User: An arginine held by two antibody aspartates marks this site on L-2-amino-thiazoline-4-carboxylic acid hydrolase from Streptoalloteichus hindustanus.

The target is: MAEDTPDPVPTAIRHATERLRRYHRLRALHGASHARELMVREETANQAATLGPLLGADTLATGFARAVPILASLGLVVDFVDVSTGDEDAALELMITCTCLRAAEELGAAEREPVLCDVELAAACRALPVLSAQVLARQTDGRPCCVFRYARRRDANPGVASDPAVDGTHSDQGRGDHDE

The starting antibody Fv is: VH: QVQLVQSGAEVKKPGSSVKVSCKASGGSISKHAIGWVRQAPGQGLEWVGSVLAIFDATNYARKFQGRVTITADKSSNIAYMELTSLRFEDTAVYYCARKDDDDDDPWQPFILKNMDVWGQGTTVTVSS VL: QSALTQPPSASGSPGQSVTISCTGTYNSDDLVELISWYQQHAGKVPKLMIFEVILRPSGVPDRFSGSKSGNTASLTVSGLQAEDEADYYCSSFDLDSNHLVFGGGTKLTVL

The predicted pose of the binder on its target:
């Protein structure tokens, strides 16, 4: 019974593999630009439904951390680190297993295109316009892990009158009383 | 192989409610979207809504918004569709369906694009 | 009205080919990119025949094929057989309305 059966591929990697196979199929039918756009539109609806509720948390890091156990149940180990500043609520996503690389290996594909991550990041920002995302590192570029940075402007807080004693002259006609 | 078995036929009066169950075997429902499709006598297929249990995410056709609740009980592996304020035109066969992804492939995302595993159907008759 | 329009009927003789169309009529730029086709015999549950425009699930004979051109997807049944007599529905997910949409169905008669 326990012969040389390979360990099952993690659920998240099986999903990424099917998504990558679908991308190649759509690319062959419609070209890369159209294939990417279709996948971004599909993922936008998913992200609105799944990621949107997480933005209700006080910080992005706290909100996204709620997804960690769900992602782990799918076989994807990620971490979120709070990197907020006074003006920005920001989190890093760290992944030691790149779904794009693992999917490419499963398909035997020579190309190491980060299309799946690009689709997910574009979809998240489209679904949740207050959110920005940037890539700091990719395993497809040979880096040890993937690092993505998510950010949103802090809500205008009662500290529009925030600690005015903190600093010197803010003869700010700039950002004065605008909401943020 | 995943199989979906639905609850039995129901006869209901206008204004009442019906709750149809859909039990999965041979696979978990927690990571897969379950869709509900109905077919009135002599008519075509009409989507009612879907649920993706692992995220507690639902999507209802606008026509049924406010009258339908679709849920999934992960521990019993049963999905439910409840339709309230029944009308005569709600008489139909109600199907649950999902994509047959190998094993526990989770990504039938919230968008359920195609369905190759169907329940046997539950006839709901609304009559006075 | 449905965003996907099918002819109500189609017919052919055994051995011939029949093509059933499915035309997007509402917000249809991407609607036909995601087309699936279902076969339903009288009194039976629907069976998926084609998904993602051209793909066949395991067990579906290769005489069933899908294609699209412009805003119209097509199901072609070649080598028509008596058991192909059924209702055929196209389906797609409308990314603008976030709805799964079915065409009105086409009754295929084998003469």
């Amino acid at each position: 019974m326990a012969e040389d059966t390979p360990d099952p591929v993690p659920t998240a990697i099986r999903h990424a593999t099917e998504r990558l196979r679908r991308y190649h199929r759509l690319r062959a039918l419609h070209g890369a630009s159209h294939a990417r756009e279709l996948m971004v539109r599909e993922e936008t609806a998913n992200q609105a439904a799944t990621l949107g509720p997480l933005l209700g948390a006080d910080t992005l890091a706290t909100g996204f951390a709620r997804a960690v156990p769900i992602l782990a149940s799918l076989g994807l180990v990620v971490d979120f680190v709070d990197v907020s500043t006074g003006d920005e609520d920001a989190a890093l996503e760290l992944m030691i297993t790149c779904t794009c690389l693992r999917a490419a290996e499963e398909l035997g594909a020579a190309e190491r295109e980060p299309v799946l991550c690009d689709v997910e990041l574009a979809a998240a920002c489209r679904a949740l316009p207050v959110l920005s995302a940037q890539v700091l590192a990719r395993q497809t570029d040979g880096r040890p892990c993937c690092v993505f940075r998510y950010a949103r402007r802090r809500d205008a807080n009662p500290g529009v009158a925030s600690d005015p004693a903190v600093d010197g002259t803010h003869s700010d006609q700039g950002r004065g009383d605008h909401d943020e | 192989q995943v199989q979906l078995v639905q609850s039995g036929a129901e006869v209901k009066k206008p204004g009442s409610s019906v709750k149809v169950s859909c039990k999965a075997s041979g696979g978990s429902i927690s990571k897969h979207a379950i869709g509900w499709v109905r077919q009135a006598p002599g008519q075509g297929l009409e989507w009612v809504g879907s649920v993706l249990a692992i995220f507690d995410a639902t999507n209802y056709a606008r026509k049924f918004q406010g009258r339908v609740t679709i849920t999934a009980d992960k521990s019993s592996n049963i999905a439910y569709m409840e339709l309230t304020s029944l009308r005569f035109e709600d008489t139909a066969v109600y199907y649950c369906a999902r994509k047959d992804d190998d094993d526990d492939d989770p990504w039938q995302p919230f968008i359920l694009k195609n369905m190759d595993v169907w329940g046997q159907g539950t006839t709901v008759t609304v009559s006075s | 009205q449905s965003a996907l329009t099918q002819p109500p009927s189609a017919s052919g003789s055994p051995g011939q080919s029949v093509t059933i169309s499915c035309t997007g009529t509402y917000n249809s730029d991407d609607l036909v990119e995601l087309i699936s086709w279902y076969q339903q015999h009288a009194g039976k549950v629907p069976k998926l025949m084609i998904f993602e425009v051209i793909l066949r699930p395991s067990g579906v004979p290769d005489r069933f094929s899908g294609s699209k051109s412009g805003n119209t997807a097509s199901l072609t049944v070649s080598g028509l057989q008596a058991e192909d007599e059924a209702d055929y529905y196209c389906s797609s997910f409308d990314l603008d309305s976030n709805h799964l949409v079915f065409g009105g169905g086409t009754k295929l008669t084998v003469l």

How should I read the results?

Advisor: Every structure and effect comes from computing the interface, not from measurement. Numbering runs sequentially along each chain. Binder residues are marked heavy or light; the rest, like that arginine, R41, are the target's.

User: Light D30 forms a salt bridge with R41 and touches L38, light E52 pairs with R22 and R25, and heavy D101 has no steady contact. What about light D30Y, light E52D and heavy D101E?

Advisor: This variant is predicted to destabilize the complex, and it has no reliable pose. Removing one carboxylate and shortening another may cost arginine pairings.

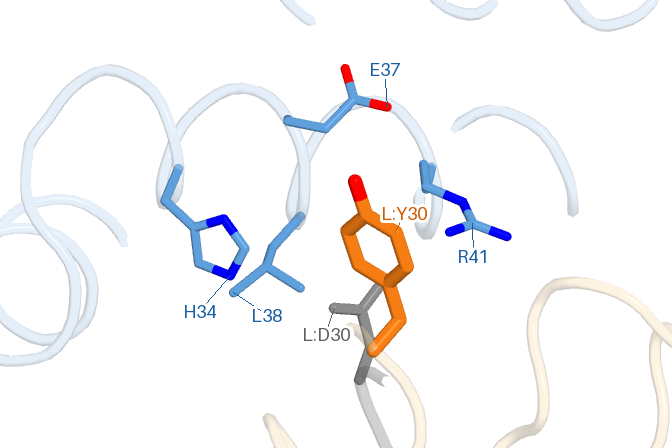
Light D30Y near target L38 and R41, with the old side chain gray, the new one orange and target residues blue. Dashes in these pictures mark polar contacts in a single prediction; the text counts only contacts that most of the models share.

User: Heavy F55 rests on T50 and I70, heavy F110 contacts N46 and A49, and light L34 grazes R22 and E42. What do heavy F55I, heavy F110L and light L34T do?

Advisor: Predicted binding hardly changes, so the start remains the running best. Heavy I55 loses I70, but heavy L110 keeps both contacts, including a backbone hydrogen bond to N46 that needs no ring.

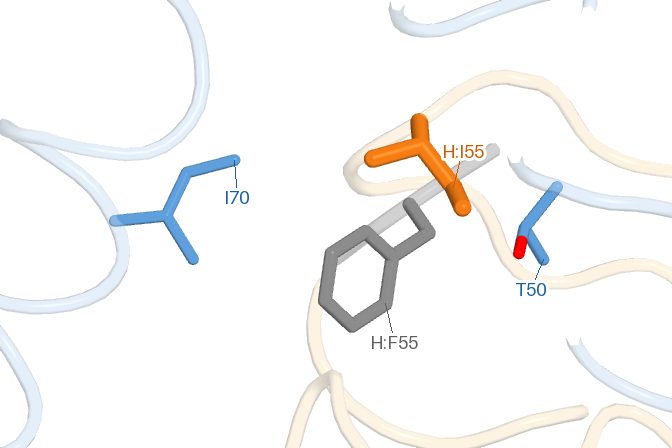
Heavy F55I beside target T50 and I70.

User: Heavy W107 lies against H15 and L74, heavy I111 meets E42, A45 and N46, and light D96 pairs with R41. How do heavy W107N, heavy I111L and light D96W fare?

Advisor: The variant is expected to be a far weaker binder. No dependable pose emerges; losing an aromatic surface and a salt bridge together is a plausible cause.

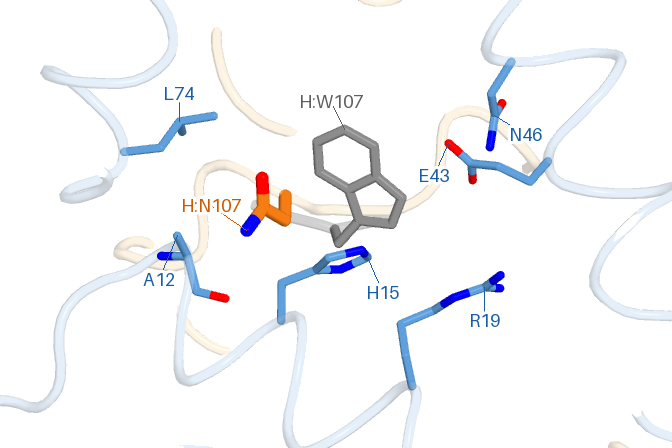
Heavy W107N overlaid on the earlier pose, near target H15, N46 and L74.

User: Light E33, in CDR-L1, hydrogen-bonds to H30 and packs against it and L38. What about light E33D?

Advisor: That swap is predicted to stabilize the complex and joins the running best. Aspartate keeps the packing, bonds to H30 through backbone and adds a hydrogen bond to H34. The shorter acid seems to fit these histidines better.

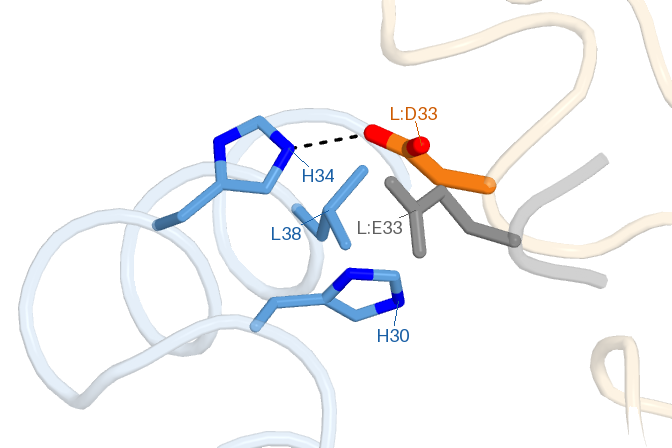
Light E33D among target H30, H34 and L38.

User: And light D33Y, replacing that partner of both histidines?

Advisor: It is predicted to diminish binding. Tyrosine touches H30, H34 and L38 but loses both hydrogen bonds, and heavy I111 loses its bond to N46. Bulk apparently cannot replace the polar fit.

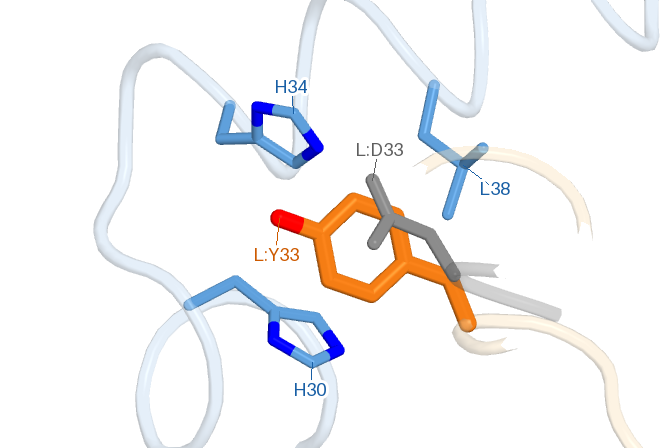
Light D33Y among target H30, H34 and L38.

User: Heavy P106 and light S28 now lack steady contacts, while light L34 touches E42. What follows from heavy P106Y, light S28D and light L34M?

Advisor: A weaker binder is expected. Heavy Y106 reaches H15 and light M34 reaches R22, L26 and L38, but light D33 loses its bond to H30, which may outweigh the added packing.

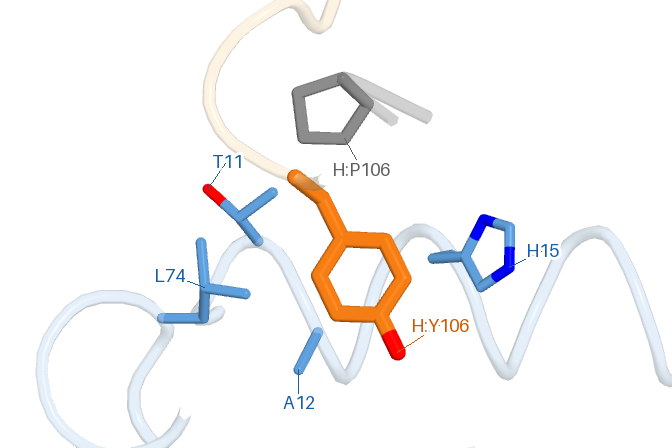
Heavy P106Y near target T11 and H15, with the old binder overlaid on the new pose.

User: Heavy K113 pairs with E42 but sits near the positive R22. What does heavy K113D do?

Advisor: Predicted stability stays about level, and lysine remains. Aspartate trades repulsion from R22 for repulsion from E42, so perhaps neither charge is ideal between them.

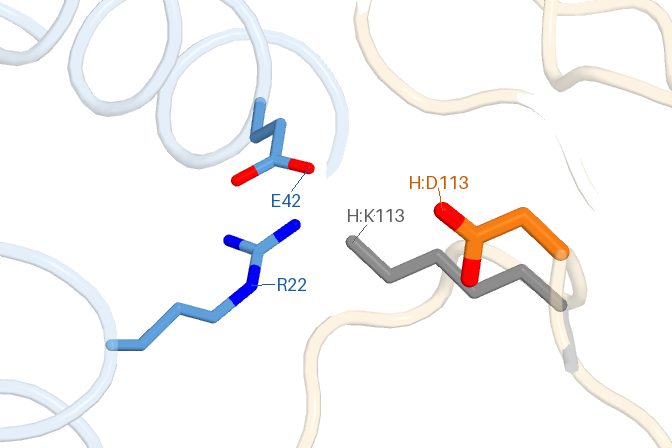
Heavy K113D with target R22 and E42.

User: Heavy W107, in CDR-H3, currently leans on L74. What about heavy W107Y?

Advisor: Binding is predicted to hold steady, so tryptophan stays. Tyrosine settles against H15 instead, suggesting that either aromatic can serve.

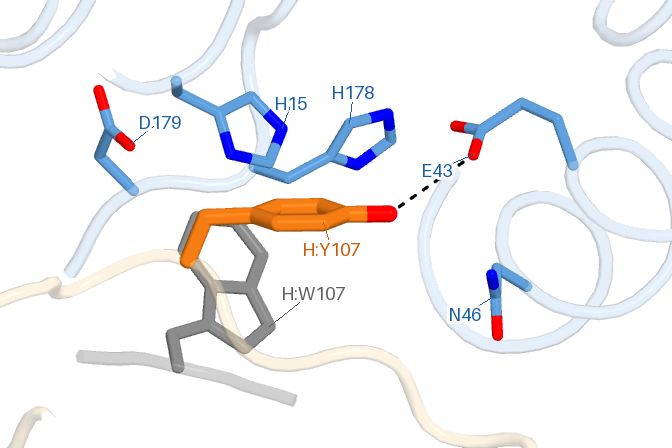
Heavy W107Y near target H15 and N46, with the old binder overlaid on the new pose.

User: Light L95 packs against R41 and E42, heavy F110 meets N46 and A49, and light L31 has no lasting contact. How do light L95F, heavy F110L and light L31F fare?

Advisor: Together they are predicted to boost binding, and all enter the running best. Light F95 keeps both partners, heavy L110 retains only the N46 bond, and light F31 has no steady partner. A ring may cover R41 and E42 better, though no swap is isolated.

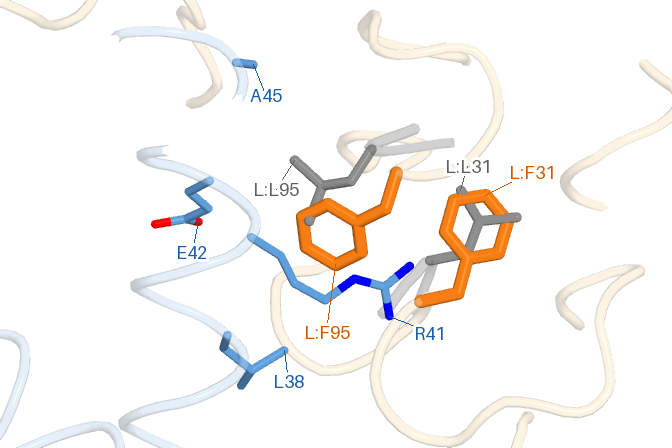
Light L95F and light L31F, with target L38, R41, E42 and A45.

User: Light N98, in CDR-L3, only brushes A45. What about light N98W?

Advisor: It is predicted to destabilize the complex severely. Tryptophan contacts A45 and Q173, but the pose shifts, probably because the ring needs more room.

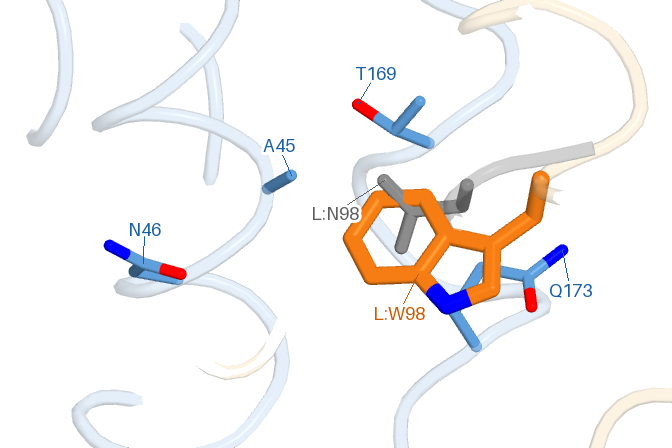
Light N98W near target A45 and Q173.

User: Heavy K31 touches L74, heavy A57 skims A49 and T50, and heavy P109 rests on N46. What do heavy K31N, A57T and P109Y do?

Advisor: The variant is expected to bind more weakly. None of the new residues holds a contact, the pose moves, and heavy W107 trades L74 for T50. Losing proline's rigidity may reshape CDR-H3.

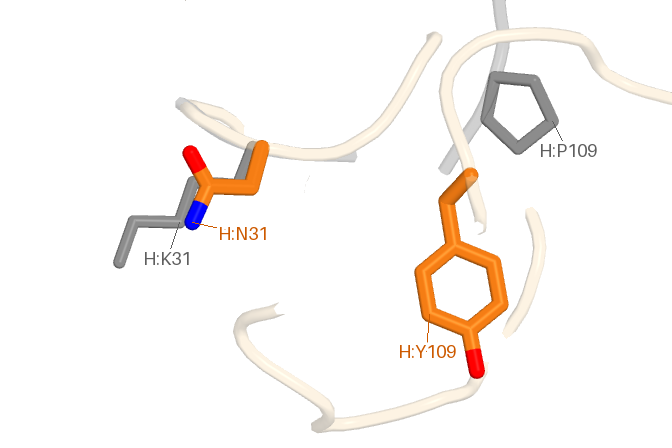
Heavy K31N and P109Y, with the old binder overlaid on the new pose and no target residue close enough to draw.

User: Light V53, in CDR-L2, touches L29. And light V53P?

Advisor: Little change in binding is predicted, so valine stays. Proline leaves L29 and light D33 leaves H30, while new heavy-chain packing on T11 and E42 may compensate.

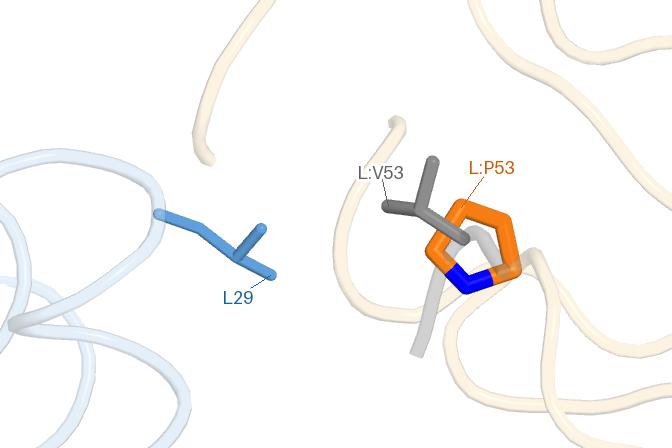
Light V53P beside target L29.

User: Heavy L110 and I111 make backbone bonds to N46, the latter also touching A45, and light E52 pairs with R22 and R25. What about heavy L110K, heavy I111L and light E52Y?

Advisor: These are predicted to diminish binding sharply, leaving no trustworthy pose. Tyrosine cannot form the salt bridges, though heavy I111L also appears in an earlier steep decline and may contribute.

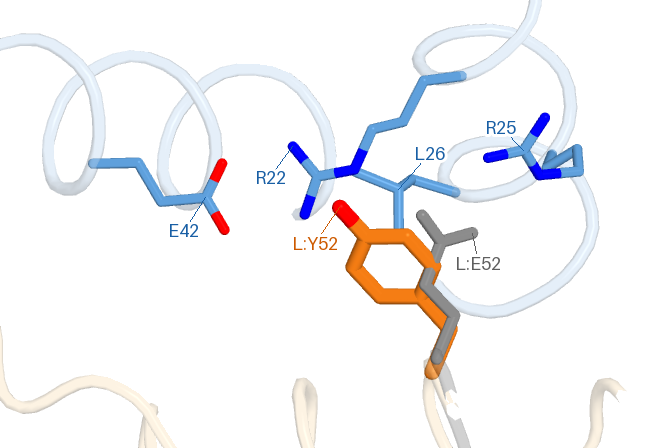
Light E52Y overlaid on the earlier pose, near target R22 and R25.

User: Heavy D105 hydrogen-bonds to H15, light D30 pairs with R41, and light F95 covers R41 and E42. How do heavy D105E, light D30E and light F95W fare?

Advisor: A less stable complex is predicted. Heavy E105 leaves H15 for E18, light E30 keeps R41 but approaches E37, and light W95 keeps its partners. The longer acids probably stray too near the target's own.

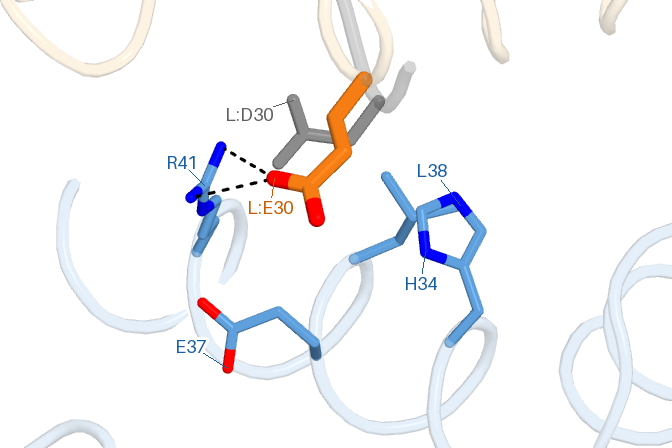
Light D30E near target H34, E37 and R41.

User: Heavy K31 touches L74, heavy P106 now meets T11 and H15, and heavy Q108 has no steady partner. What about heavy K31G, P106L and Q108S?

Advisor: This variant is expected to be a stronger binder and becomes the running best. The pose shifts, heavy L106 packs against R14 and H15, and heavy D103 and D105 both gain salt bridges to R14. Heavy G31 and S108 hold no contacts. The swaps may jointly let CDR-H3 bring its acids to that arginine.

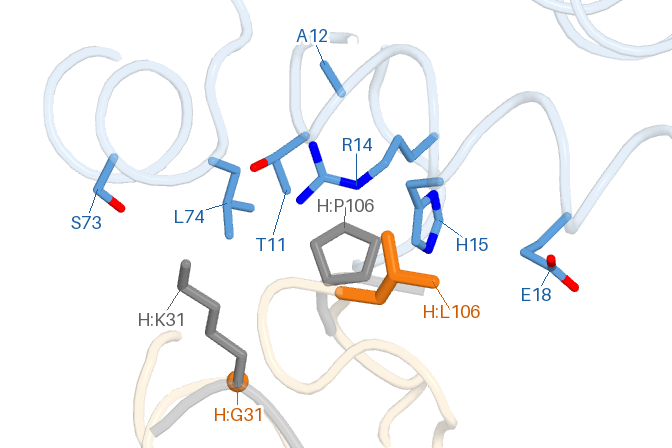
Heavy P106L and K31G, with target T11, R14, H15 and L74.

User: Which design is best overall?

Advisor: That last one, predicted to bind far more strongly than the start. It carries heavy K31G, P106L, Q108S and F110L, and light L31F, E33D and L95F.

Its sequence is: VH: QVQLVQSGAEVKKPGSSVKVSCKASGGSISGHAIGWVRQAPGQGLEWVGSVLAIFDATNYARKFQGRVTITADKSSNIAYMELTSLRFEDTAVYYCARKDDDDDDLWSPLILKNMDVWGQGTTVTVSS VL: QSALTQPPSASGSPGQSVTISCTGTYNSDDFVDLISWYQQHAGKVPKLMIFEVILRPSGVPDRFSGSKSGNTASLTVSGLQAEDEADYYCSSFDFDSNHLVFGGGTKLTVL

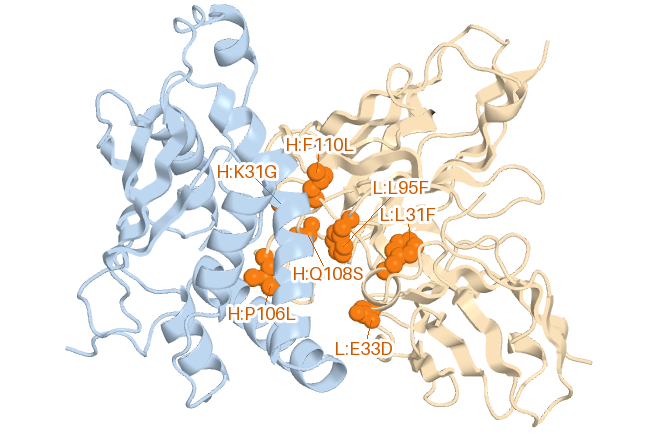
The final complex, with the target pale blue, the binder pale orange and side chains that differ from the start as orange spheres.

User: What does this target want from a binder?

Advisor: The predictions favor acids facing its arginines: heavy D103 and D105 at R14, light E52 at R22 and R25, and light D30 and D96 at R41. At H30 and H34, they prefer aspartate in light position 33 to glutamate or tyrosine.

Nonpolar side chains carry much of the rest: heavy I54 and F55 at I70, heavy L106 and an aromatic at heavy 107 by H15, heavy I111 at A45, and light F95 over R41 and E42. The backbone of heavy 110 bonds to N46 with either leucine or phenylalanine.

They argue against tryptophan at light 98 and, less certainly because those swaps come in groups, against replacing the arginines' partners with aromatics or extending acids toward E18 and E37.